Mutating an antibody Fv against a Capnocytophaga Fic family protein

The target was a Fic family protein from Capnocytophaga, possibly a single domain of it.

Target sequence: QGVENSRSKTQGVKRQGVKRQGVEKARSNKKEKIIERIIAFCQEPHTLQEIAQELGFSDRYKMKRKYINPLLGDVLQMTSVESKNAPTQKYVVISK

Starting Fv: VH: EVQLVESGGGLIQPGGSLRLSCAASGFTISDSNMSWVRQAPGKGLEWVSVILIEDETGYADSVKGRFTISRDNSKNTLYLQMSSLRAEDTAVYYCARRPQNGKGYWGQGTMVTVSS VL: DIQMTQSPFTLSASVGDRVTITCRASQSIIRALNWYQQKPGKAPKLLIYAASNLQSGVPSRFSGSESGTDFTLTISSLQPEDFATYYCQQSFDTPYTFGQGTKVEIK

Folding the sequences together gives this model.
Amino acid sequence: QGVENSRSKTQGVKRQGVKRQGVEKARSNKKEKIIERIIAFCQEPHTLQEIAQELGFSDRYKMKRKYINPLLGDVLQMTSVESKNAPTQKYVVISK
Amino acid sequence: EVQLVESGGGLIQPGGSLRLSCAASGFTISDSNMSWVRQAPGKGLEWVSVILIEDETGYADSVKGRFTISRDNSKNTLYLQMSSLRAEDTAVYYCARRPQNGKGYWGQGTMVTVSS
Amino acid sequence: DIQMTQSPFTLSASVGDRVTITCRASQSIIRALNWYQQKPGKAPKLLIYAASNLQSGVPSRFSGSESGTDFTLTISSLQPEDFATYYCQQSFDTPYTFGQGTKVEIK
């Protein structure tokens, strides 16, 4: 755990039996929960606006860059290949 | 036909710099999430860097601060600028298009040897 | 960082055998798991994406499955051309880590 851990993030963080380390771990848990909500919602195709509304994001493009773009091709797919940024573009989970 | 062709590898001394190129054909490089992956001789695969659509980037800790991924969309080419090279950076470097609608591709690789 | 623990490291089997290779992720990665085949001197080749989806042109004897954080690549009837090293890779979050590889040797 030397890695822990330590902790390339330690100027910002504590953890490990440490109750206050707080920001890195909380962000990590929050990201996973957001992604789980996106996956649940996108069992059916939805536009970026619909996803942002469902999850409560005011800046749908910031949400896309942070949570959607990293998942494209591996978890999510676009339903149209013609324009990646069209307002009618929808995102759906890659099915089993 | 999708094709990825890496170039720019070679022998370089520790501390040196090298820029790898990956020329793409058969698809528009800005529409895909692209990665560099390396493989040291006799070893497994190691992810190095990603550039996502809309140009967000990520790096393995072992290369952060020394390597920069970029692309030139007018040339349909991905780059890896490497600096402060170390012996442990010796590897075959592959560019890869991450899977997109079941279509993931790798180039054939370019060898980088860091040795005094 | 998400660690991918792949097993076995080496596997010997006969033509016609069912071969199973596993990867375990250190946390949930949902279905963001790819399997690659690499033959000596060649670049890796995608076999399976999103845990269970077969890449175009890959023979149907290859399949992928998951249970929780355990992921499995299966070759239903091993063929001589399946001699290779197989890698899993999670693609859920950076760094996009690989398993250490499984070398499949044909008896």

All structures and outcomes here were computed, with effects judged by comparing modelled interfaces, and none was measured. Antibody residues are marked HC (heavy chain) or LC (light chain) and numbered sequentially along each chain; unmarked residues are the target's.

In the starting model, HC CDR-H2 lay against Arg65, Asn69, Pro70 and Leu72, while HC Asp31 formed a salt bridge with Lys84. HC Arg98 and LC Ser91 converged on the loop residue Asp74. LC Phe92 and LC Asp93 met a helix at Ile35 and Lys31, respectively, and LC Ala50 rested on Ile94.

Trial 1. LC R31A was predicted to diminish binding. The CDR-L1 arginine had lain against Lys96, whereas alanine only grazed Asp74 and Val75. The long side chain probably supplied useful contact surface despite its positive neighbour. The starting design remained the running best.

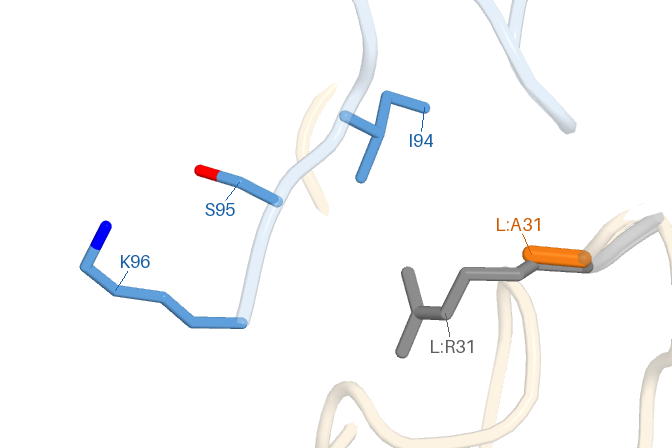
LC R31A near Ile94, Ser95 and Lys96, with the old side chain gray, the new one orange and target residues blue. Only one of the repeated predictions is pictured each time, with dashes for its possible hydrogen bonds; a bond that most other predictions lack is treated as absent in the text.

Trial 2. HC E56Q with LC R31I gave higher predicted affinity. In CDR-H2, HC Glu56 had hardly reached Arg65; glutamine lay against it and hydrogen-bonded to its backbone and to Asn69. LC Ile31 traded the Lys96 contact for Val75, a hydrophobic partner it could cover better than alanine had. HC Asn33 also gained a hydrogen bond to the Leu72 backbone. Either mutation may have driven the gain, and both entered the running best.

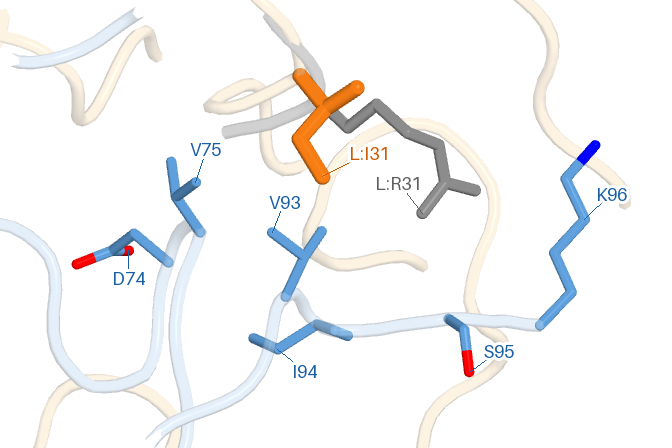
LC R31I with Asp74, Val75, Val93, Ile94 and Lys96.

Trial 3. HC E54D produced a better predicted binder. Glutamate had formed a salt bridge with Lys64. The shorter aspartate paired with Arg65 instead, added a hydrogen bond from its own backbone to that residue, and nestled against Asn69 while still hydrogen-bonding to it. HC Gln56 lost its bond to Asn69, but the shorter acid apparently fitted this helix more snugly. It was carried forward.

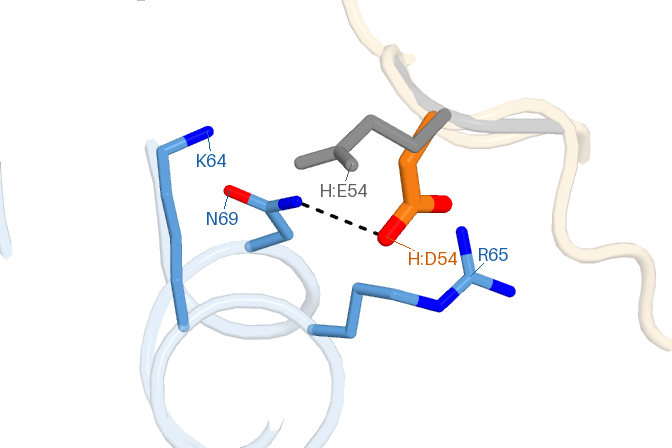
HC E54D beside Lys64, Arg65 and Asn69.

Trial 4. HC N101D left predicted affinity essentially unchanged. Asparagine and aspartate at this CDR-H3 position both merely brushed Gln77, so the added charge seemed to have no partner. The mutation was not kept.

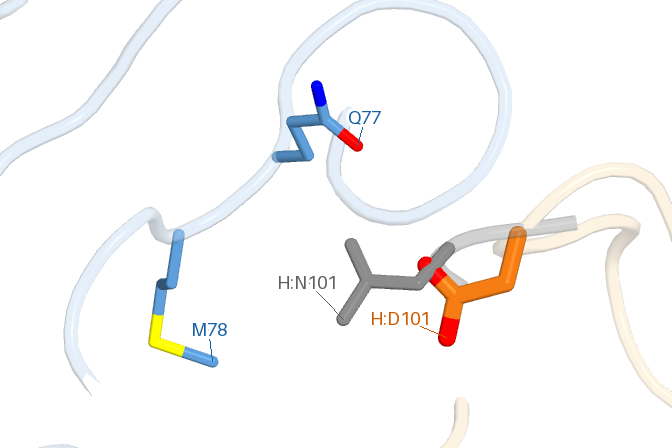
HC N101D near Gln77 and Met78.

Trial 5. HC I53L with LC S91T made no clear difference to predicted binding. Leucine covered Asn69 and Leu72 as isoleucine had, adding a backbone hydrogen bond to Lys84. Threonine preserved the hydroxyl of serine and the hydrogen bond to Asp74. Elsewhere, LC Asn53 lost a bond to the Lys96 backbone. These conservative swaps largely reproduced the old chemistry, and the running best stood.

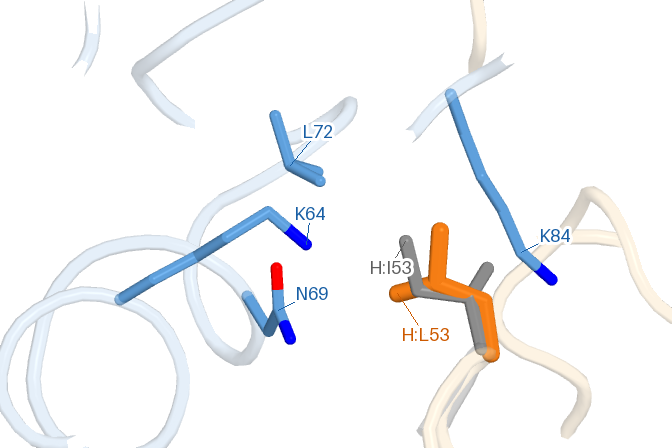
HC I53L among Lys64, Asn69, Leu72 and Lys84.

Trial 6. HC P99N with LC I30L, I31F and F92G yielded a comparable predicted binder. HC Asn99 hydrogen-bonded to the Gly73 backbone, which proline had only skimmed, and LC Phe31 reached Val93 as well as Val75. However, LC Leu30 loosened the hold on Ile35 and Ile39, and LC Gly92 gave up the aromatic ring's packing against Ile35 and Leu71. The pose shifted, and the LC Asp93–Lys31 salt bridge and LC Ser28–Glu32 hydrogen bond disappeared. Gains and losses may have cancelled; nothing was retained.

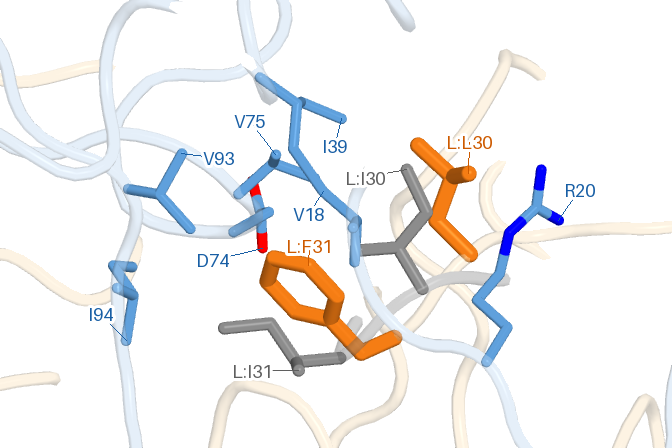
LC I31F and I30L with Arg20, Ile39, Val75 and Val93.

Trial 7. HC L52Y with LC I31P, S91D and F92L sharply lowered predicted affinity. The original residues had contacted Pro70, Val75, Asp74 and the Ile35/Leu71 pair, respectively. The variant could not be placed reliably on the target, so its contacts offered no explanation. An acid facing Asp74, a bulky ring at Pro70 and a proline constraining CDR-L1 were all plausible liabilities. The set was discarded.

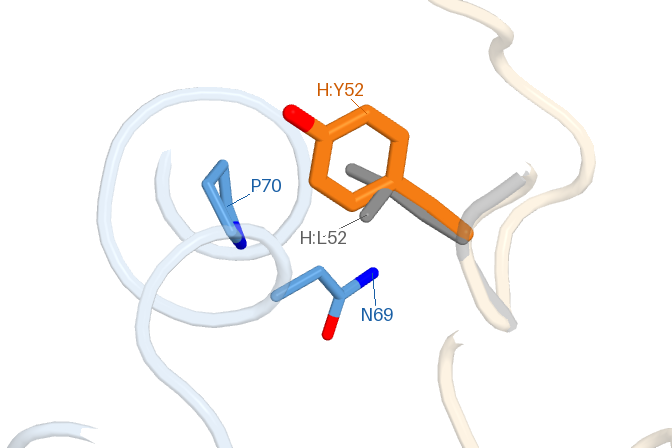
HC L52Y near Asn69 and Pro70, with the variant laid onto the earlier design's pose.

Trial 8. HC I53L and P99A with LC I30V and A32L were predicted to boost binding. LC Ala32 had scarcely reached the target, but leucine settled against Ile35, Leu71 and Val75. LC Val30 lay along Glu32, Ile35 and Glu36, where isoleucine had met Ile35 and Ile39. HC Leu53 kept the Asn69 and Leu72 contacts, and HC Ala99 remained marginal.

The pose moved, bringing HC Gln100 against Gln77 and giving HC Arg98 a hydrogen bond to the Gly73 backbone, while LC Ile31 left Val75 and LC Ala50 left Ile94. Filling the hydrophobic patch with LC Leu32 was an attractive explanation, though untested alone. All four mutations joined the running best.

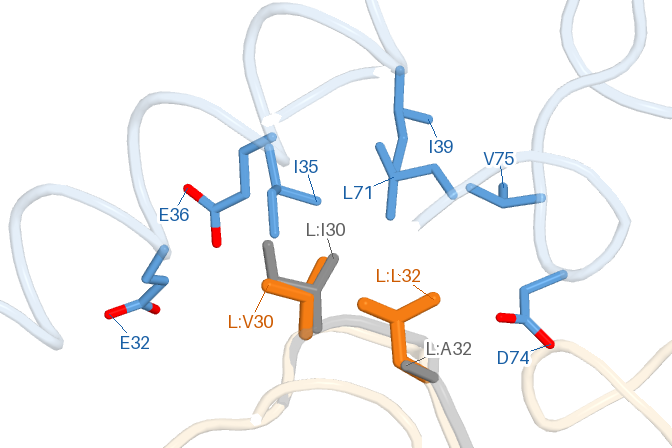
LC I30V and A32L with Glu32, Ile35, Glu36, Leu71 and Val75, the old binder laid onto the variant's pose.

Trial 9. HC S30K, L52T and G102D with LC V30I made a poorer predicted binder. HC Thr52 lost the leucine's contact with Pro70, and HC Asp102 found no stable partner where glycine had skirted Gly73 and Ile94. LC Ile30 matched the contacts of valine. HC Lys30 gained a backbone hydrogen bond to Lys84 and HC Asp54 a salt bridge to Lys64, but HC Arg98 lost its Gly73 bond. Uncovering Pro70 may have outweighed the new polar contacts. The set was dropped.

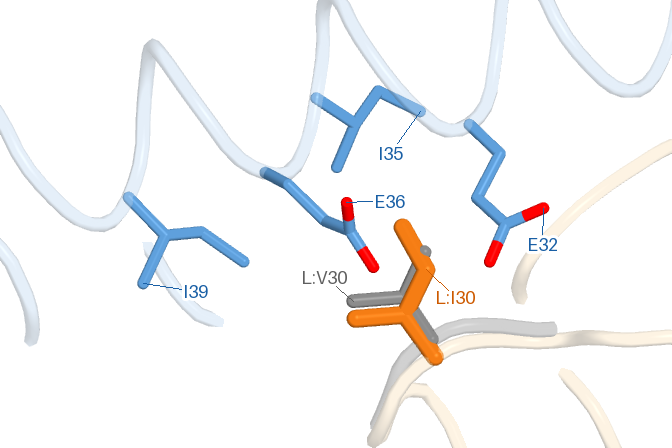
LC V30I beside Glu32, Ile35, Glu36 and Ile39.

Trial 10. With HC Q100T, predicted affinity held about level. Glutamine had stretched across Gln77, Met78 and Val81 and hydrogen-bonded to the Met78 backbone; threonine made only glancing contact with Gly73 and Ile94. This CDR-H3 contact apparently contributed less than its extent suggested. The running best kept glutamine.

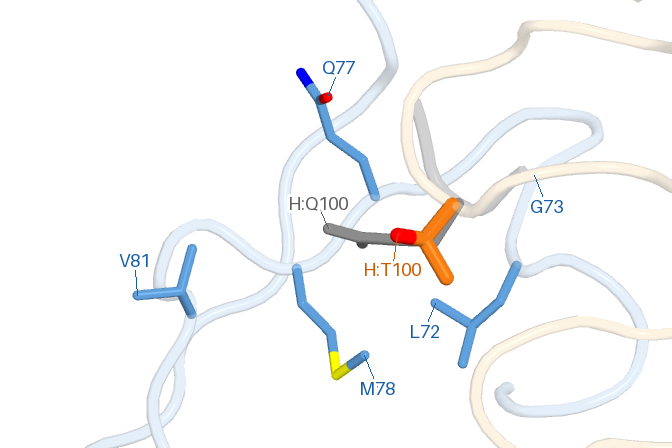
HC Q100T with Gly73, Gln77, Met78 and Val81.

Trial 11. HC Q56R neither helped nor hurt predicted binding appreciably. Like glutamine, arginine lay against Arg65 and hydrogen-bonded to its backbone, but it also brought two positive charges together. The preserved contacts perhaps mattered more than the charge. The mutation was not adopted.

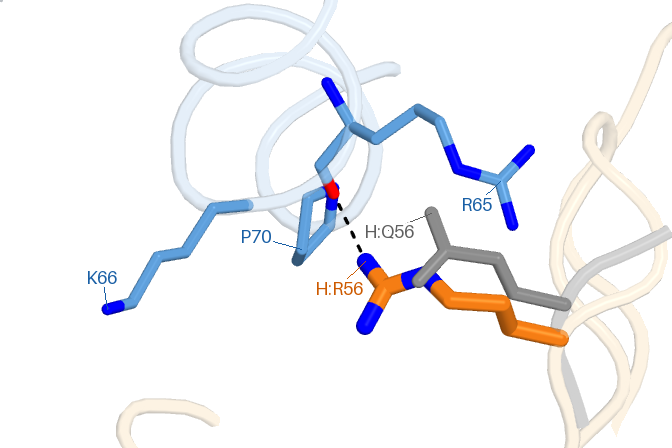
HC Q56R near Arg65, Lys66 and Pro70.

Trial 12. Predicted affinity was similar after LC L32M and N34R. Methionine retained Ile35 and Leu71 but released Val75, which LC Ile31 picked up. LC Arg34 formed a salt bridge with Asp74, which asparagine had hardly approached. Since HC Arg98 already paired with that acid, another cation may have had little to add. Neither mutation was kept.

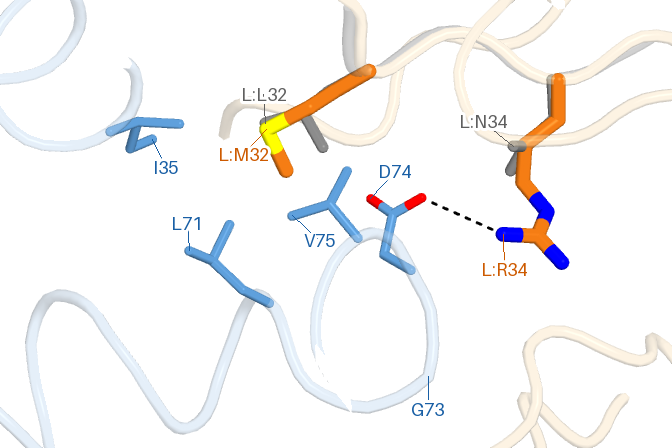
LC L32M and N34R with Ile35, Leu71, Asp74 and Val75.

Trial 13. HC D31P had no evident effect on predicted binding. The CDR-H1 aspartate had lain against Lys84 and formed a salt bridge with it, while proline only brushed Lys84 and Met78. The ion pair therefore looked dispensable, as solvent-exposed ones often are. The running best was unchanged.

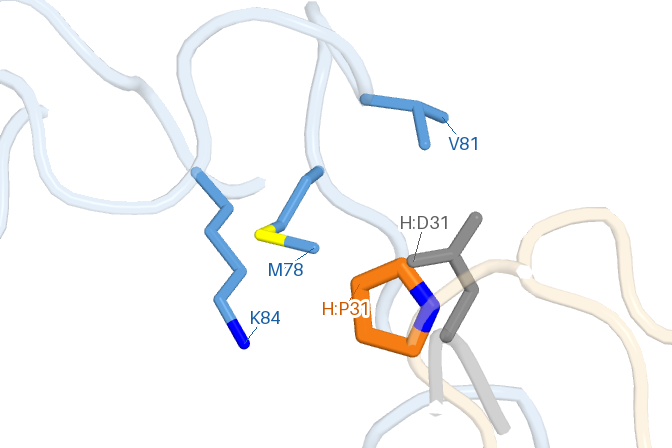
HC D31P near Met78, Val81 and Lys84.

Trial 14. HC Q100H with LC Y49T, S91N and F92K gave an equivalent predicted binder. HC His100 withdrew from Gln77, Met78 and Val81, and LC Thr49, in the framework, lost the tyrosine's contact with Ile94. LC Asn91 hydrogen-bonded to Asp74, which serine by then only grazed. LC Lys92 kept the backbone hydrogen bond to Lys31 and exchanged packing against Lys31 and Ile35 for a salt bridge with Glu32. Polar gains may have offset the lost packing. None was carried forward.

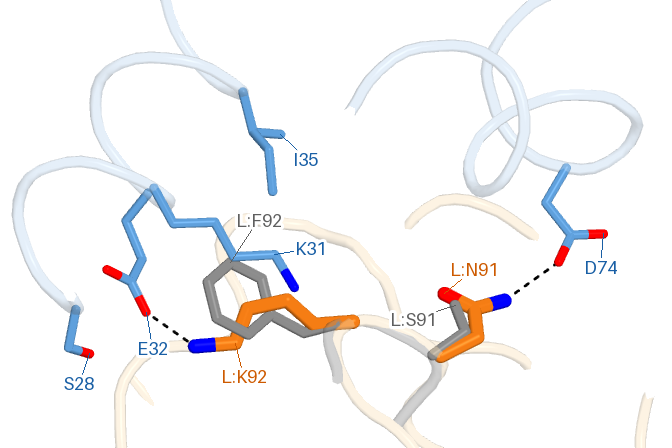
LC F92K and S91N with Lys31, Glu32, Ile35 and Asp74.

Trial 15. HC R98G with HC N101L was predicted to diminish binding. Glycine removed the salt bridge to Asp74 and the hydrogen bond to the Gly73 backbone. Leucine pressed against Gln77 and Ile94, which asparagine had only skimmed, and the pose shifted. Losing the arginine seemed the likelier cause, although it was not tested separately. The pair was rejected.

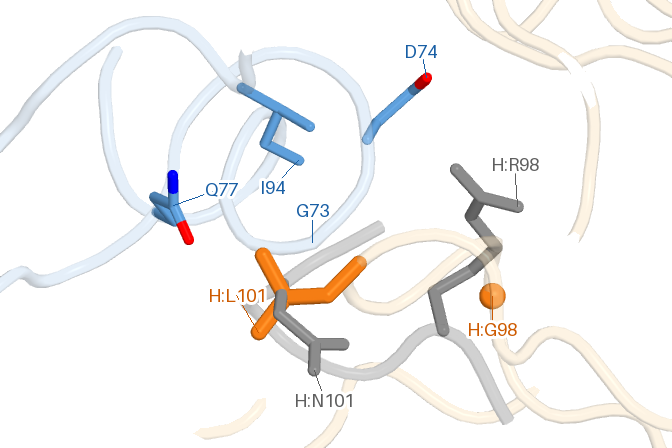
HC N101L and R98G with Gly73, Asp74, Gln77 and Ile94.

Trial 16. HC L53I with LC L32I, S52D and F92Q resulted in a much poorer predicted binder. HC Ile53 kept Asn69 and Leu72, and LC position 52 stayed at the fringe of Lys96. The β-branched LC Ile32 held Leu71 and Val75 but traded Ile35 for Asp74. LC Gln92 touched Ile35 but lost Lys31 and Glu32. The pose shifted, and HC Arg98 lost its Gly73 bond. Weakening both light-chain contacts with the helix at once may have been costly, but no single cause was established. The running best stayed in place.

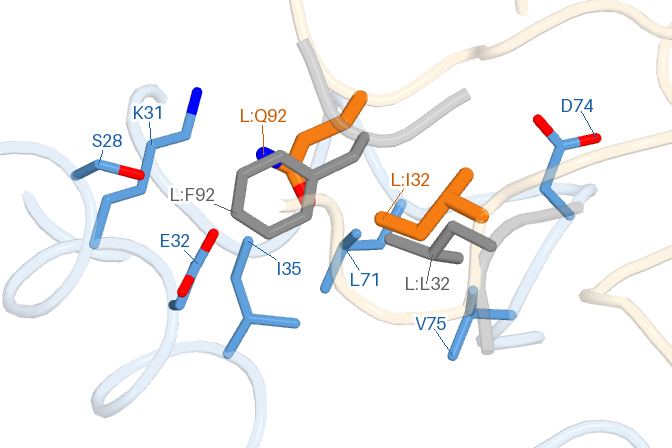
LC L32I and F92Q with Lys31, Glu32, Ile35, Leu71, Asp74 and Val75.

The best design overall came from trial 8 and carried HC I53L, E54D, E56Q and P99A with LC I30V, R31I and A32L. Its predicted affinity was far higher than that of the start, and its interface was modelled with confidence.

Final Fv: VH: EVQLVESGGGLIQPGGSLRLSCAASGFTISDSNMSWVRQAPGKGLEWVSVILLDDQTGYADSVKGRFTISRDNSKNTLYLQMSSLRAEDTAVYYCARRAQNGKGYWGQGTMVTVSS VL: DIQMTQSPFTLSASVGDRVTITCRASQSIVILLNWYQQKPGKAPKLLIYAASNLQSGVPSRFSGSESGTDFTLTISSLQPEDFATYYCQQSFDTPYTFGQGTKVEIK

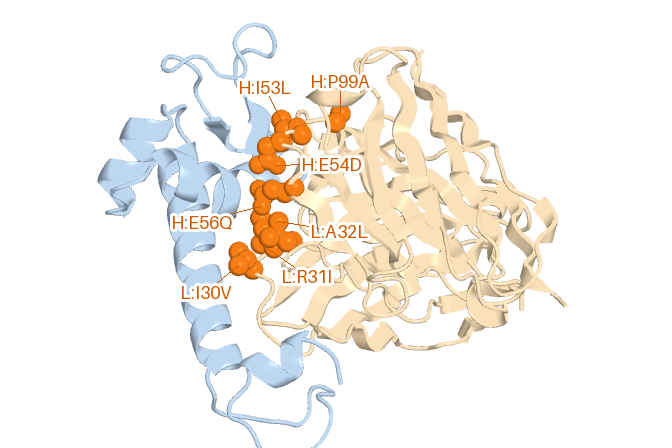
The final complex, target pale blue and binder pale orange, with side chains that differ from the start as orange spheres.

For this target, the predictions favored aliphatic side chains at LC 30 to 32, with leucine at LC 32 spanning Ile35, Leu71 and Val75 and isoleucine at LC 31 against Ile39. On the heavy chain they favored a short acid at HC 54 for Arg65 and Asn69, the only gain traced to a single mutation. Evidence from combined mutations also supported a hydrogen-bond donor at HC 56, leucine at HC 52 over Pro70, an aliphatic residue at HC 53, and arginine at HC 98 for Asp74. Phenylalanine at LC 92 suited the helix, although variants with glycine or lysine there broke even.

The swaps tried singly at HC 31, 100 and 101 offered little, and additional salt bridges did not reliably improve predicted binding. The predictions argued against trimming LC 31 to alanine and, less directly, against removing HC Arg98, replacing HC Leu52, putting an acid opposite Asp74, or disturbing LC 32 and LC 92 together.